# Nanobody swaps against a cyclic nucleotide-binding domain protein

The target was a cyclic nucleotide-binding domain-containing protein from Planctomycetota.

Target sequence: MLTRDFLRTVELFAPLSDKDADALIGIGREEIFQKGQVVFRERDPGAKLYLVLSGVVEIAKSGVSGAPAMSLARLGRGEILGEIAAFDGGPRSATAMAAVVQETRLFAWEMVDFNRYLAARPQAALIILSGLLKKLGTRLRKTSEAVQTLVRAL

Starting nanobody (both chains numbered sequentially): EVQLVESGGGLVQPGGSLRLSCTTSTSIFRFMDVGWYRQAPGKQRELVASISDDGKTIYADSMKGRFTISRDNARNTVFLEMNNLTTEDTAVYYCNAFLGLLGGIPFDYWGQGTQVTVSS

The two are predicted to dock like this:
């Protein structure tokens, strides 16, 4: 079960007011997956946003012609998944699967409901969208630095 | 050509301990998630533990409390401290270094493995 205290531990949601946090909890639901169960598949519509409550989700992409699948990330407690496809309206770019541990608990929001929440609550929307931009900026900077380091080593 | 070199495997009695290490030549180690996988005869390879570039750890259920992963970015090295070993921990242990870039270009490097054998 998602609690306000748990939301406070998630950087993206920590600055929300108590009312905005309670409303966010109220529009989602817990989904439980056993090890090996698929959360969503590559090319599925990006219909939901997820928060990991406990357990592990592995993100993997199909191998091209004859190649094995490639692991892209492992996400644990407090991490968000599905956010890119959910916000840009595109298909899932990878498959998400419950992995590593017996039971994985996610909190899920339908994007229709999540977008309605953001539209009705401008302060919450500013907090959440600013946090997402910061998270993506950090990932982009990390990617740029890694590529630059590799090129310089050539 | 990136190489990952595991060491520290060997024969140990039940209840014993081992420390595995893995050193890599890649210049991008500090950006990578690194970890340990194992494969016992007749079984599929499974994650044992991983540690992200910012220090977040993940452990498989059966290793929780017994194993500790850590990293030293200055020496491009990841460690696995294994305690209270049982015969079920017998396997080849593989080092993995992984980076998924935002553009969908992954780097995924594997070592050759080091044998851990737990028997009386």
């Amino acid at each position: 079960m998602l609690t306000r205290d748990f939301l406070r531990t998630v950087e993206l949601f920590a600055p929300l007011s108590d009312k905005d946090a309670d409303a966010l909890i109220g529009i989602g639901r817990e989904e439980i997956f056993q090890k090996g169960q698929v959360v969503f598949r590559e090319r599925d519509p990006g219909a939901k946003l997820y928060l990991v409550l406990s357990g592990v989700v592995e993100i993997a992409k199909s191998g091209v012609s004859g190649a094995p699948a490639m692991s892209l990330a492992r996400l644990g407690r407090g991490e968000i998944l599905g956010e890119i496809a959910a916000f840009d309206g595109g298909p899932r770019s990878a498959t998400a699967m419950a992995a590593v541990v017996q039971e994985t608990r996610l909190f899920a929001w339908e994007m229709v409901d999540f977008n309605r929440y953001l539209a009705a609550r401008p302060q919450a929307a500013l907090i959440i969208l600013s946090g997402l931009l910061k998270k993506l900026g950090t990932r982009l900077r990390k990617t740029s630095e890694a590529v630059q380091t590799l090129v310089r080593a050539l | 050509e990136v190489q990952l070199v595991e060491s520290g495997g060997g024969l140990v009695q039940p209840g014993g301990s081992l420390r595995l290490s893995c050193t890599t030549s890649t210049s991008i180690f500090r950006f990578m998630d690194v970890g340990w996988y194992r494969q016992a005869p007749g079984k599929q390879r499974e994650l044992v533990a991983s540690i992200s570039d910012d220090g977040k750890t993940i452990y498989a259920d059966s290793m929780k409390g017994r194993f500790t992963i850590s990293r030293d970015n200055a020496r491009n090295t990841v460690f696995l401290e294994m305690n209270n070993l049982t015969t079920e921990d017998t396997a080849v242990y593989y080092c993995n270094a992984f980076l998924g870039l935002l553009g969908g270009i992954p780097f995924d490097y594997w070592g050759q493995g080091t044998q851990v054998t737990v028997s009386s």

All structures and binding effects here were predicted by computation, not measured.

## D53Y

In CDR2, D53 formed a salt bridge with target K142. With tyrosine there, the modelled interface deteriorated. The binder could not be placed reliably, perhaps because a bulky, neutral ring cannot replace the charge pairing.

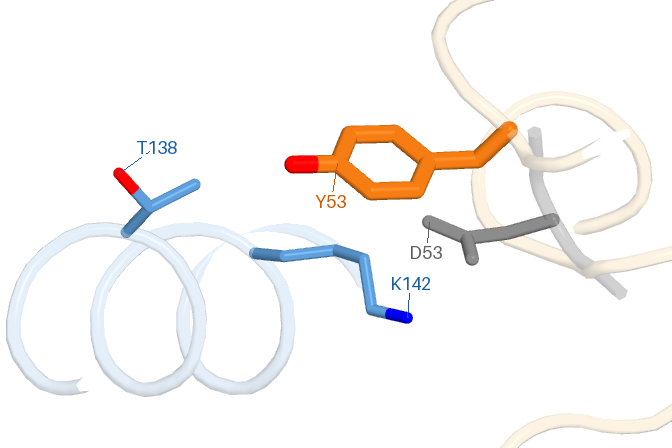
D53Y near target T138 and K142, with the old side chain gray, the new one orange and target residues blue. Each close-up shows one of several predicted models, with close polar atoms joined by dashes; the text follows the consensus of the predictions, so the two can differ.

## K56R + P106G

K56 in CDR2 paired with target E79 and hydrogen-bonded to the target's R77 backbone, while P106 in CDR3 rested on target M70 and L72. The modelled interface improved, and this variant became the working design.

R56 kept only the salt bridge, G106 grazed M70, and binder L102 gained packing on target R139. Arginine's reach or glycine's flexibility may have helped, but neither swap was tested alone.

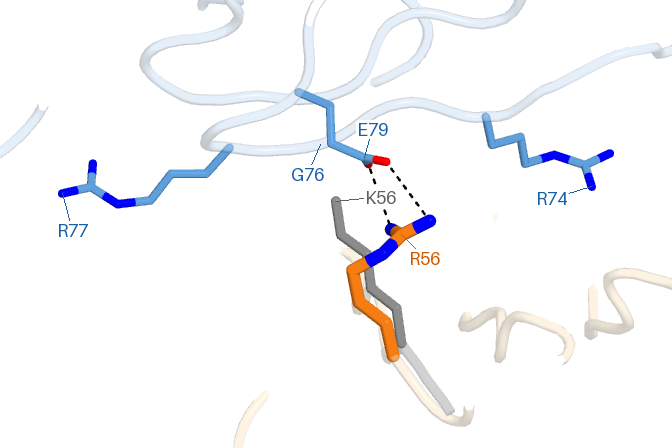
K56R with target R74, G76, R77 and E79.

## L101F

L101 in CDR3 lay against T143 on a target helix. The phenylalanine variant was expected to be a much weaker binder. No dependable pose emerged; the rigid ring may have been too large for this spot.

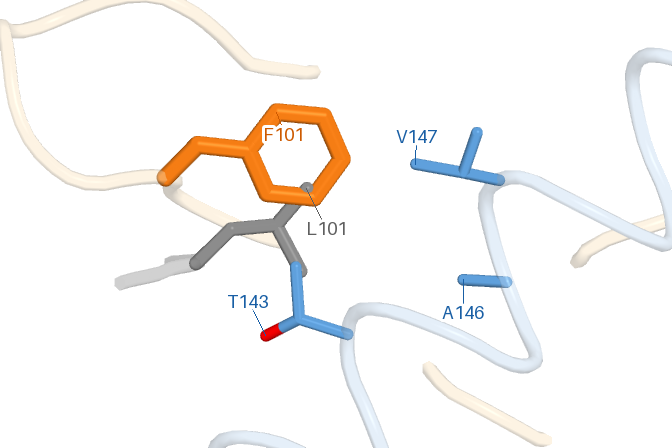
L101F beside target T143, A146 and V147.

## F31E + S50D

F31 in CDR1 covered the target helix at K142, E145, A146 and T149, and S50 in CDR2 brushed target R74. The modelled interface deteriorated sharply, leaving the pose uncertain. Trading the ring for a negative charge near E145 was a plausible cause, though D50 may have contributed.

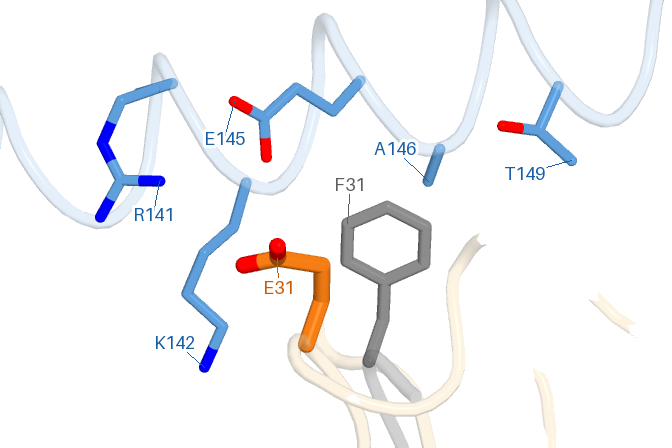
F31E with target K142, E145, A146 and T149.

## F98L + F107M

Within CDR3, F98 lay along the target strand from S71 to R74, and F107 touched target L150. This variant was expected to be a much stronger binder and became the working design.

L98 held S71, L72 and R74, M107 kept L150, and binder L101 now also reached target K142 and A146. More flexible hydrophobic side chains may have let the loop settle against the helix.

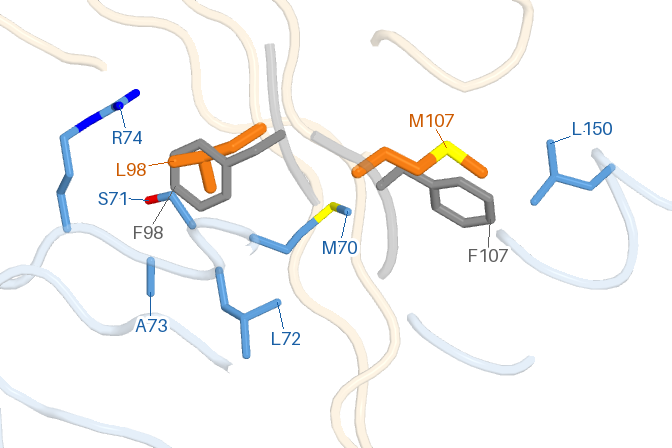
F98L and F107M with target M70 to R74 and L150.

## S50D + G104Q

Binder S50 packed against target R74, while G104 in CDR3 only skimmed target K61 and L72. Together, the swaps made the modelled interface deteriorate.

D50 formed a salt bridge with R74, and Q104 hydrogen-bonded to target S93. However, binder L98 lost R74, and binder L101 lost target K142 and A146. The new polar contacts apparently did not make up for that packing.

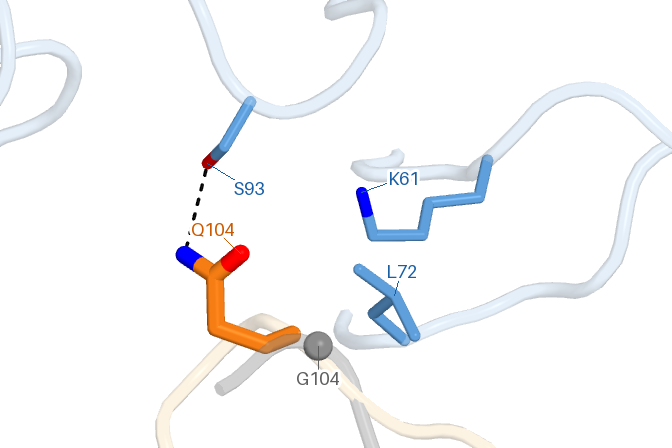
G104Q near target K61, L72 and S93.

## L101Q

Binder L101 now sat against target K142, T143 and A146. A weaker binder was expected with glutamine in its place.

Q101 retained only T143. Binder F31 and L102 also lost their backbone hydrogen bonds to the helix, suggesting that leucine's nonpolar branch helped seat both loops.

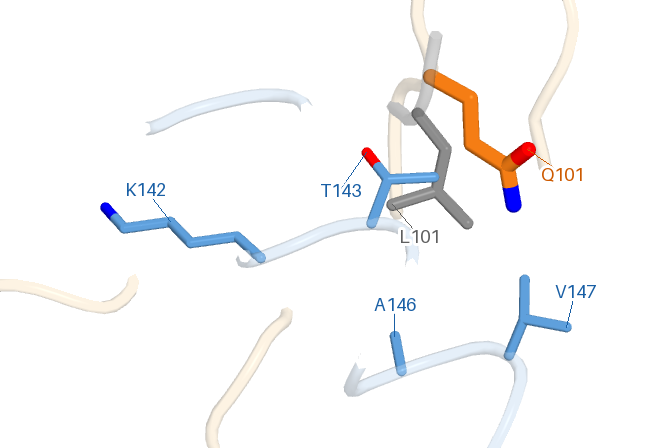
L101Q beside target K142, T143, A146 and V147.

## N96T + L98T

At the base of CDR3, N96 hydrogen-bonded to target R74, and L98 packed on target S71, L72 and R74. The modelled interface deteriorated greatly with the paired threonines.

T96 made no lasting contact, T98 kept only L72, and binder L101 lost part of its helix packing. Threonine was probably too short at one or both positions.

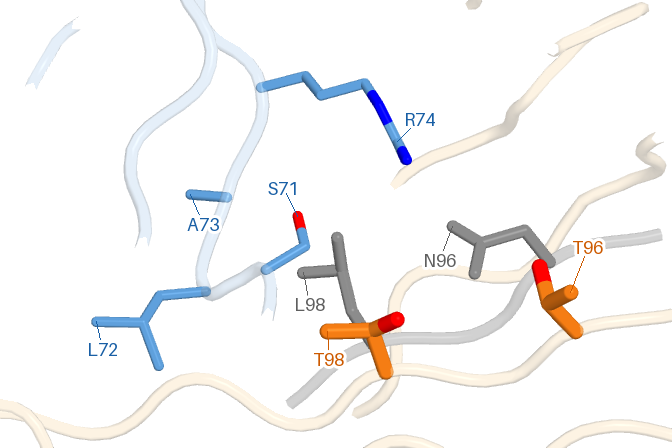
N96T and L98T along target S71 to R74.

## G104D

Binder G104, with no side chain, made only glancing contact with target K61 and L72. Aspartate improved the modelled interface and was carried into the working design.

D104 formed a salt bridge with K61 and a hydrogen bond to target S93. In the framework, Y37 gained a hydrogen bond to target E58, and E46 met target V101. A short acid likely suited this site because it could engage the lysine's charge as well as the serine.

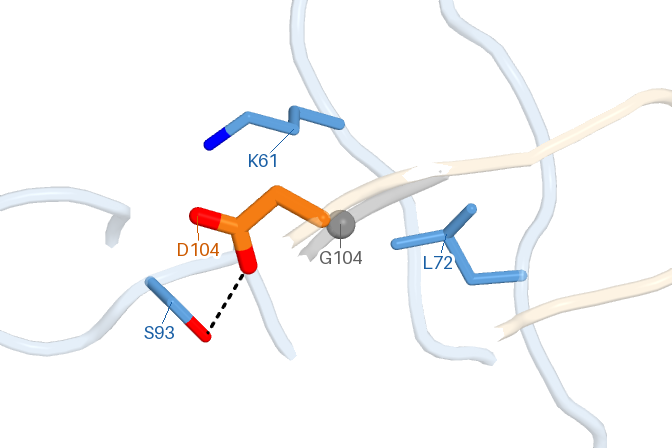
G104D with target K61, L72 and S93.

## D104W + M107L

Binder D104 bonded with target K61 and S93, and M107 packed on target L150. The resulting variant was expected to bind far more weakly.

W104 lay against K61 and S93 without the salt bridge or hydrogen bond, and L107 only grazed target M70 and L150. Lost charge pairing, leucine's shorter reach, or both could have been responsible.

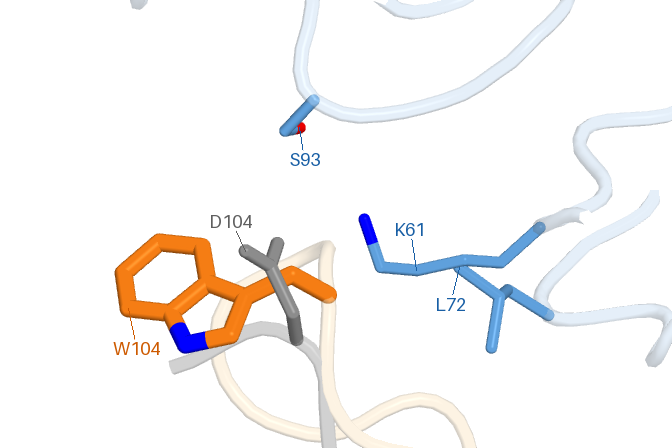
D104W near target K61, L72 and S93.

## F31Y + G100V

Binder F31 spanned the target helix from K142 to T149, while G100 in CDR3 lightly touched target L72 and K142. A large deterioration of the modelled interface followed.

Y31 kept most of the ring's packing and hydrogen-bonded to T149, and V100 packed on L72. Yet binder L101 lost target K142 and A146, and binder D104 lost target S93. Valine may have distorted the loop, although the tyrosine could not be ruled out.

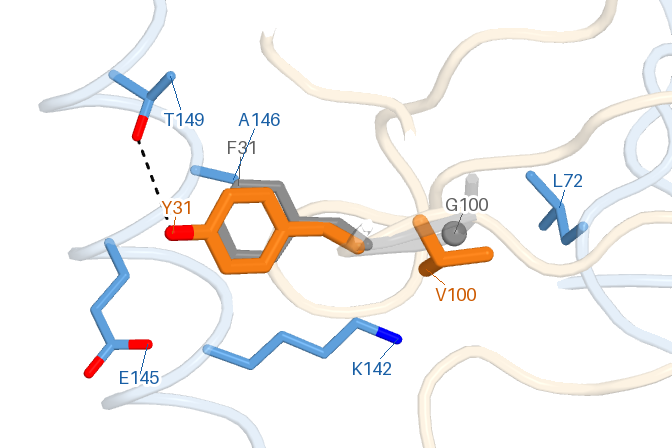
F31Y and G100V with target L72, K142, E145, A146 and T149.

## S50E + L101A

Binder S50 rested on target R74, and L101 on target K142, T143 and A146. This pair of swaps was expected to give a much weaker binder.

E50 made a salt bridge with R74, but binder D33 lost its backbone hydrogen bond to that arginine, and A101 scarcely reached T143. Alanine probably left a gap at the helix, while the added acid may have disturbed the arrangement around R74.

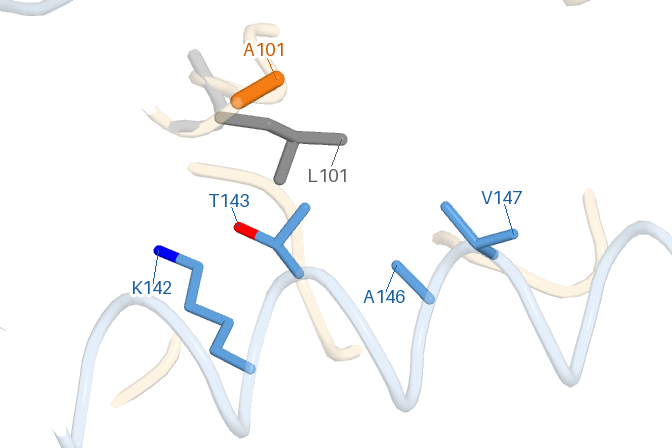
L101A beside target K142, T143, A146 and V147.

## L98F + M107L

Binder L98 lined the target strand from S71 to R74, with M107 against target L150. Here the modelled interface deteriorated markedly.

The restored F98 touched the same strand residues, whereas L107 made only faint contact with target M70, S71 and L150. Binder L101 also lost target K142. Both variants carrying L107 loosened the L150 contact, hinting that methionine fitted better, but that swap was never isolated.

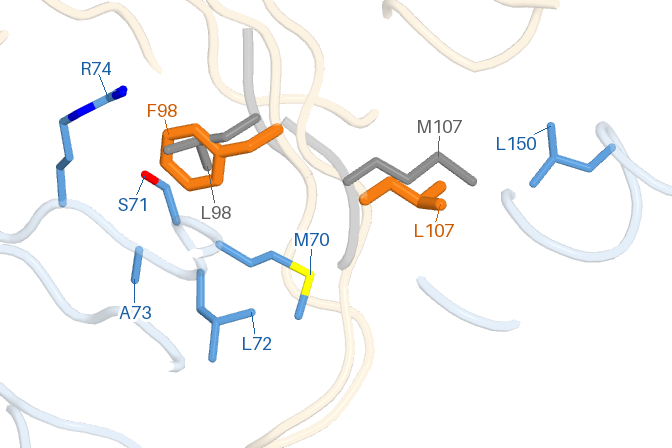
L98F and M107L with target M70 to R74 and L150.

## F31I + G106D

Binder F31 packed along the target helix and made a backbone hydrogen bond with target K142; G106 hovered by target M70 and L72. The variant was expected to be a far weaker binder.

With no trustworthy pose, contacts could not explain the result. Removing the ring or placing a charge beside nonpolar residues might each have been costly.

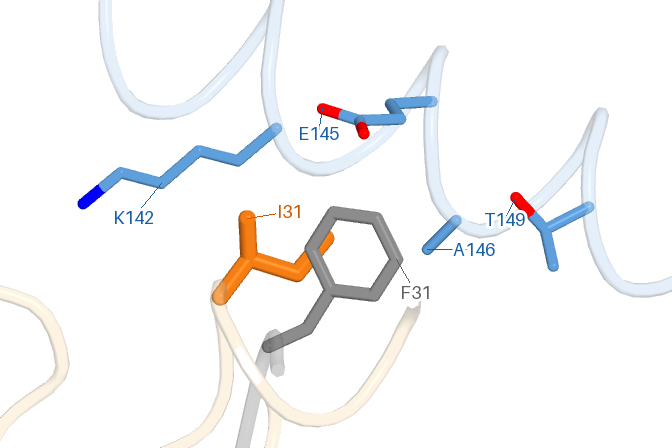
F31I with target K142, E145, A146 and T149.

## F31I + D53W

Binder F31 and D53 both engaged target K142, through packing and a backbone hydrogen bond for F31 and a salt bridge for D53. The modelled interface deteriorated severely.

I31 still packed on target K142, E145 and A146, but lost the hydrogen bond and target T149. W53 lay on target T138 with no salt bridge. The looser hold on K142 was a likely cause, and either swap could have contributed.

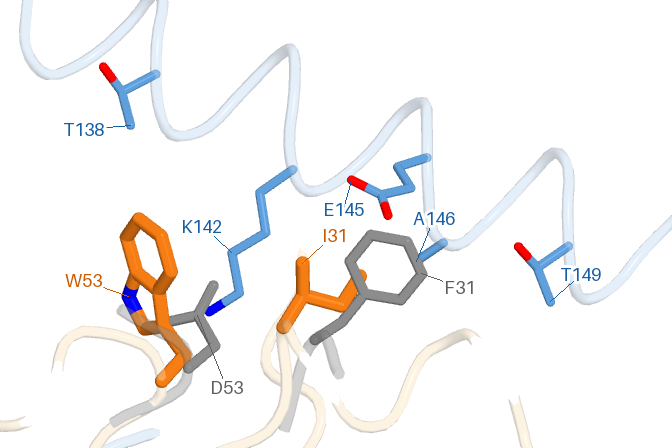
F31I and D53W with target T138, K142, E145, A146 and T149.

## Final design

The best design carried K56R + F98L + G104D + P106G + F107M. It had a confidently modelled interface and was expected to be a much stronger binder than the starting nanobody.

Final sequence: EVQLVESGGGLVQPGGSLRLSCTTSTSIFRFMDVGWYRQAPGKQRELVASISDDGRTIYADSMKGRFTISRDNARNTVFLEMNNLTTEDTAVYYCNALLGLLGDIGMDYWGQGTQVTVSS

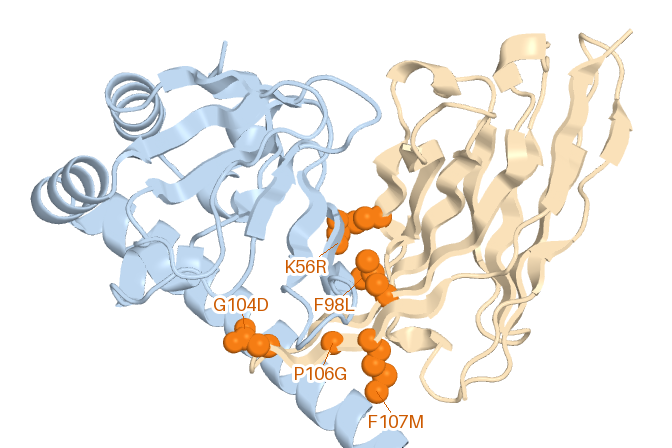
The final complex, with the target pale blue, the binder pale orange and side chains changed from the start as orange spheres.

## What the predictions favored

Along the target helix from R139 to L150, the predictions favored hydrophobic binder residues: F31, L101, L102 and M107. Leucine at 101 outperformed both a larger ring and a polar amide. Every variant replacing F31 fared worse, though always with a second swap.

On the target's S71 to R74 strand, they favored binder L98, introduced together with M107, while binder D33, Y37 and N96 hydrogen-bonded to R74. Elsewhere they favored complementary charges: binder D53 with target K142, D104 with target K61, and R56 with target E79.

The predictions argued against aromatics at binder positions 53 and 101 and, from paired swaps only, against acids at 50, threonines at 96 and 98, tryptophan at 104, leucine at 107, and replacing G100 or G106. New polar contacts were not favored when L101's packing on the helix was lost with them.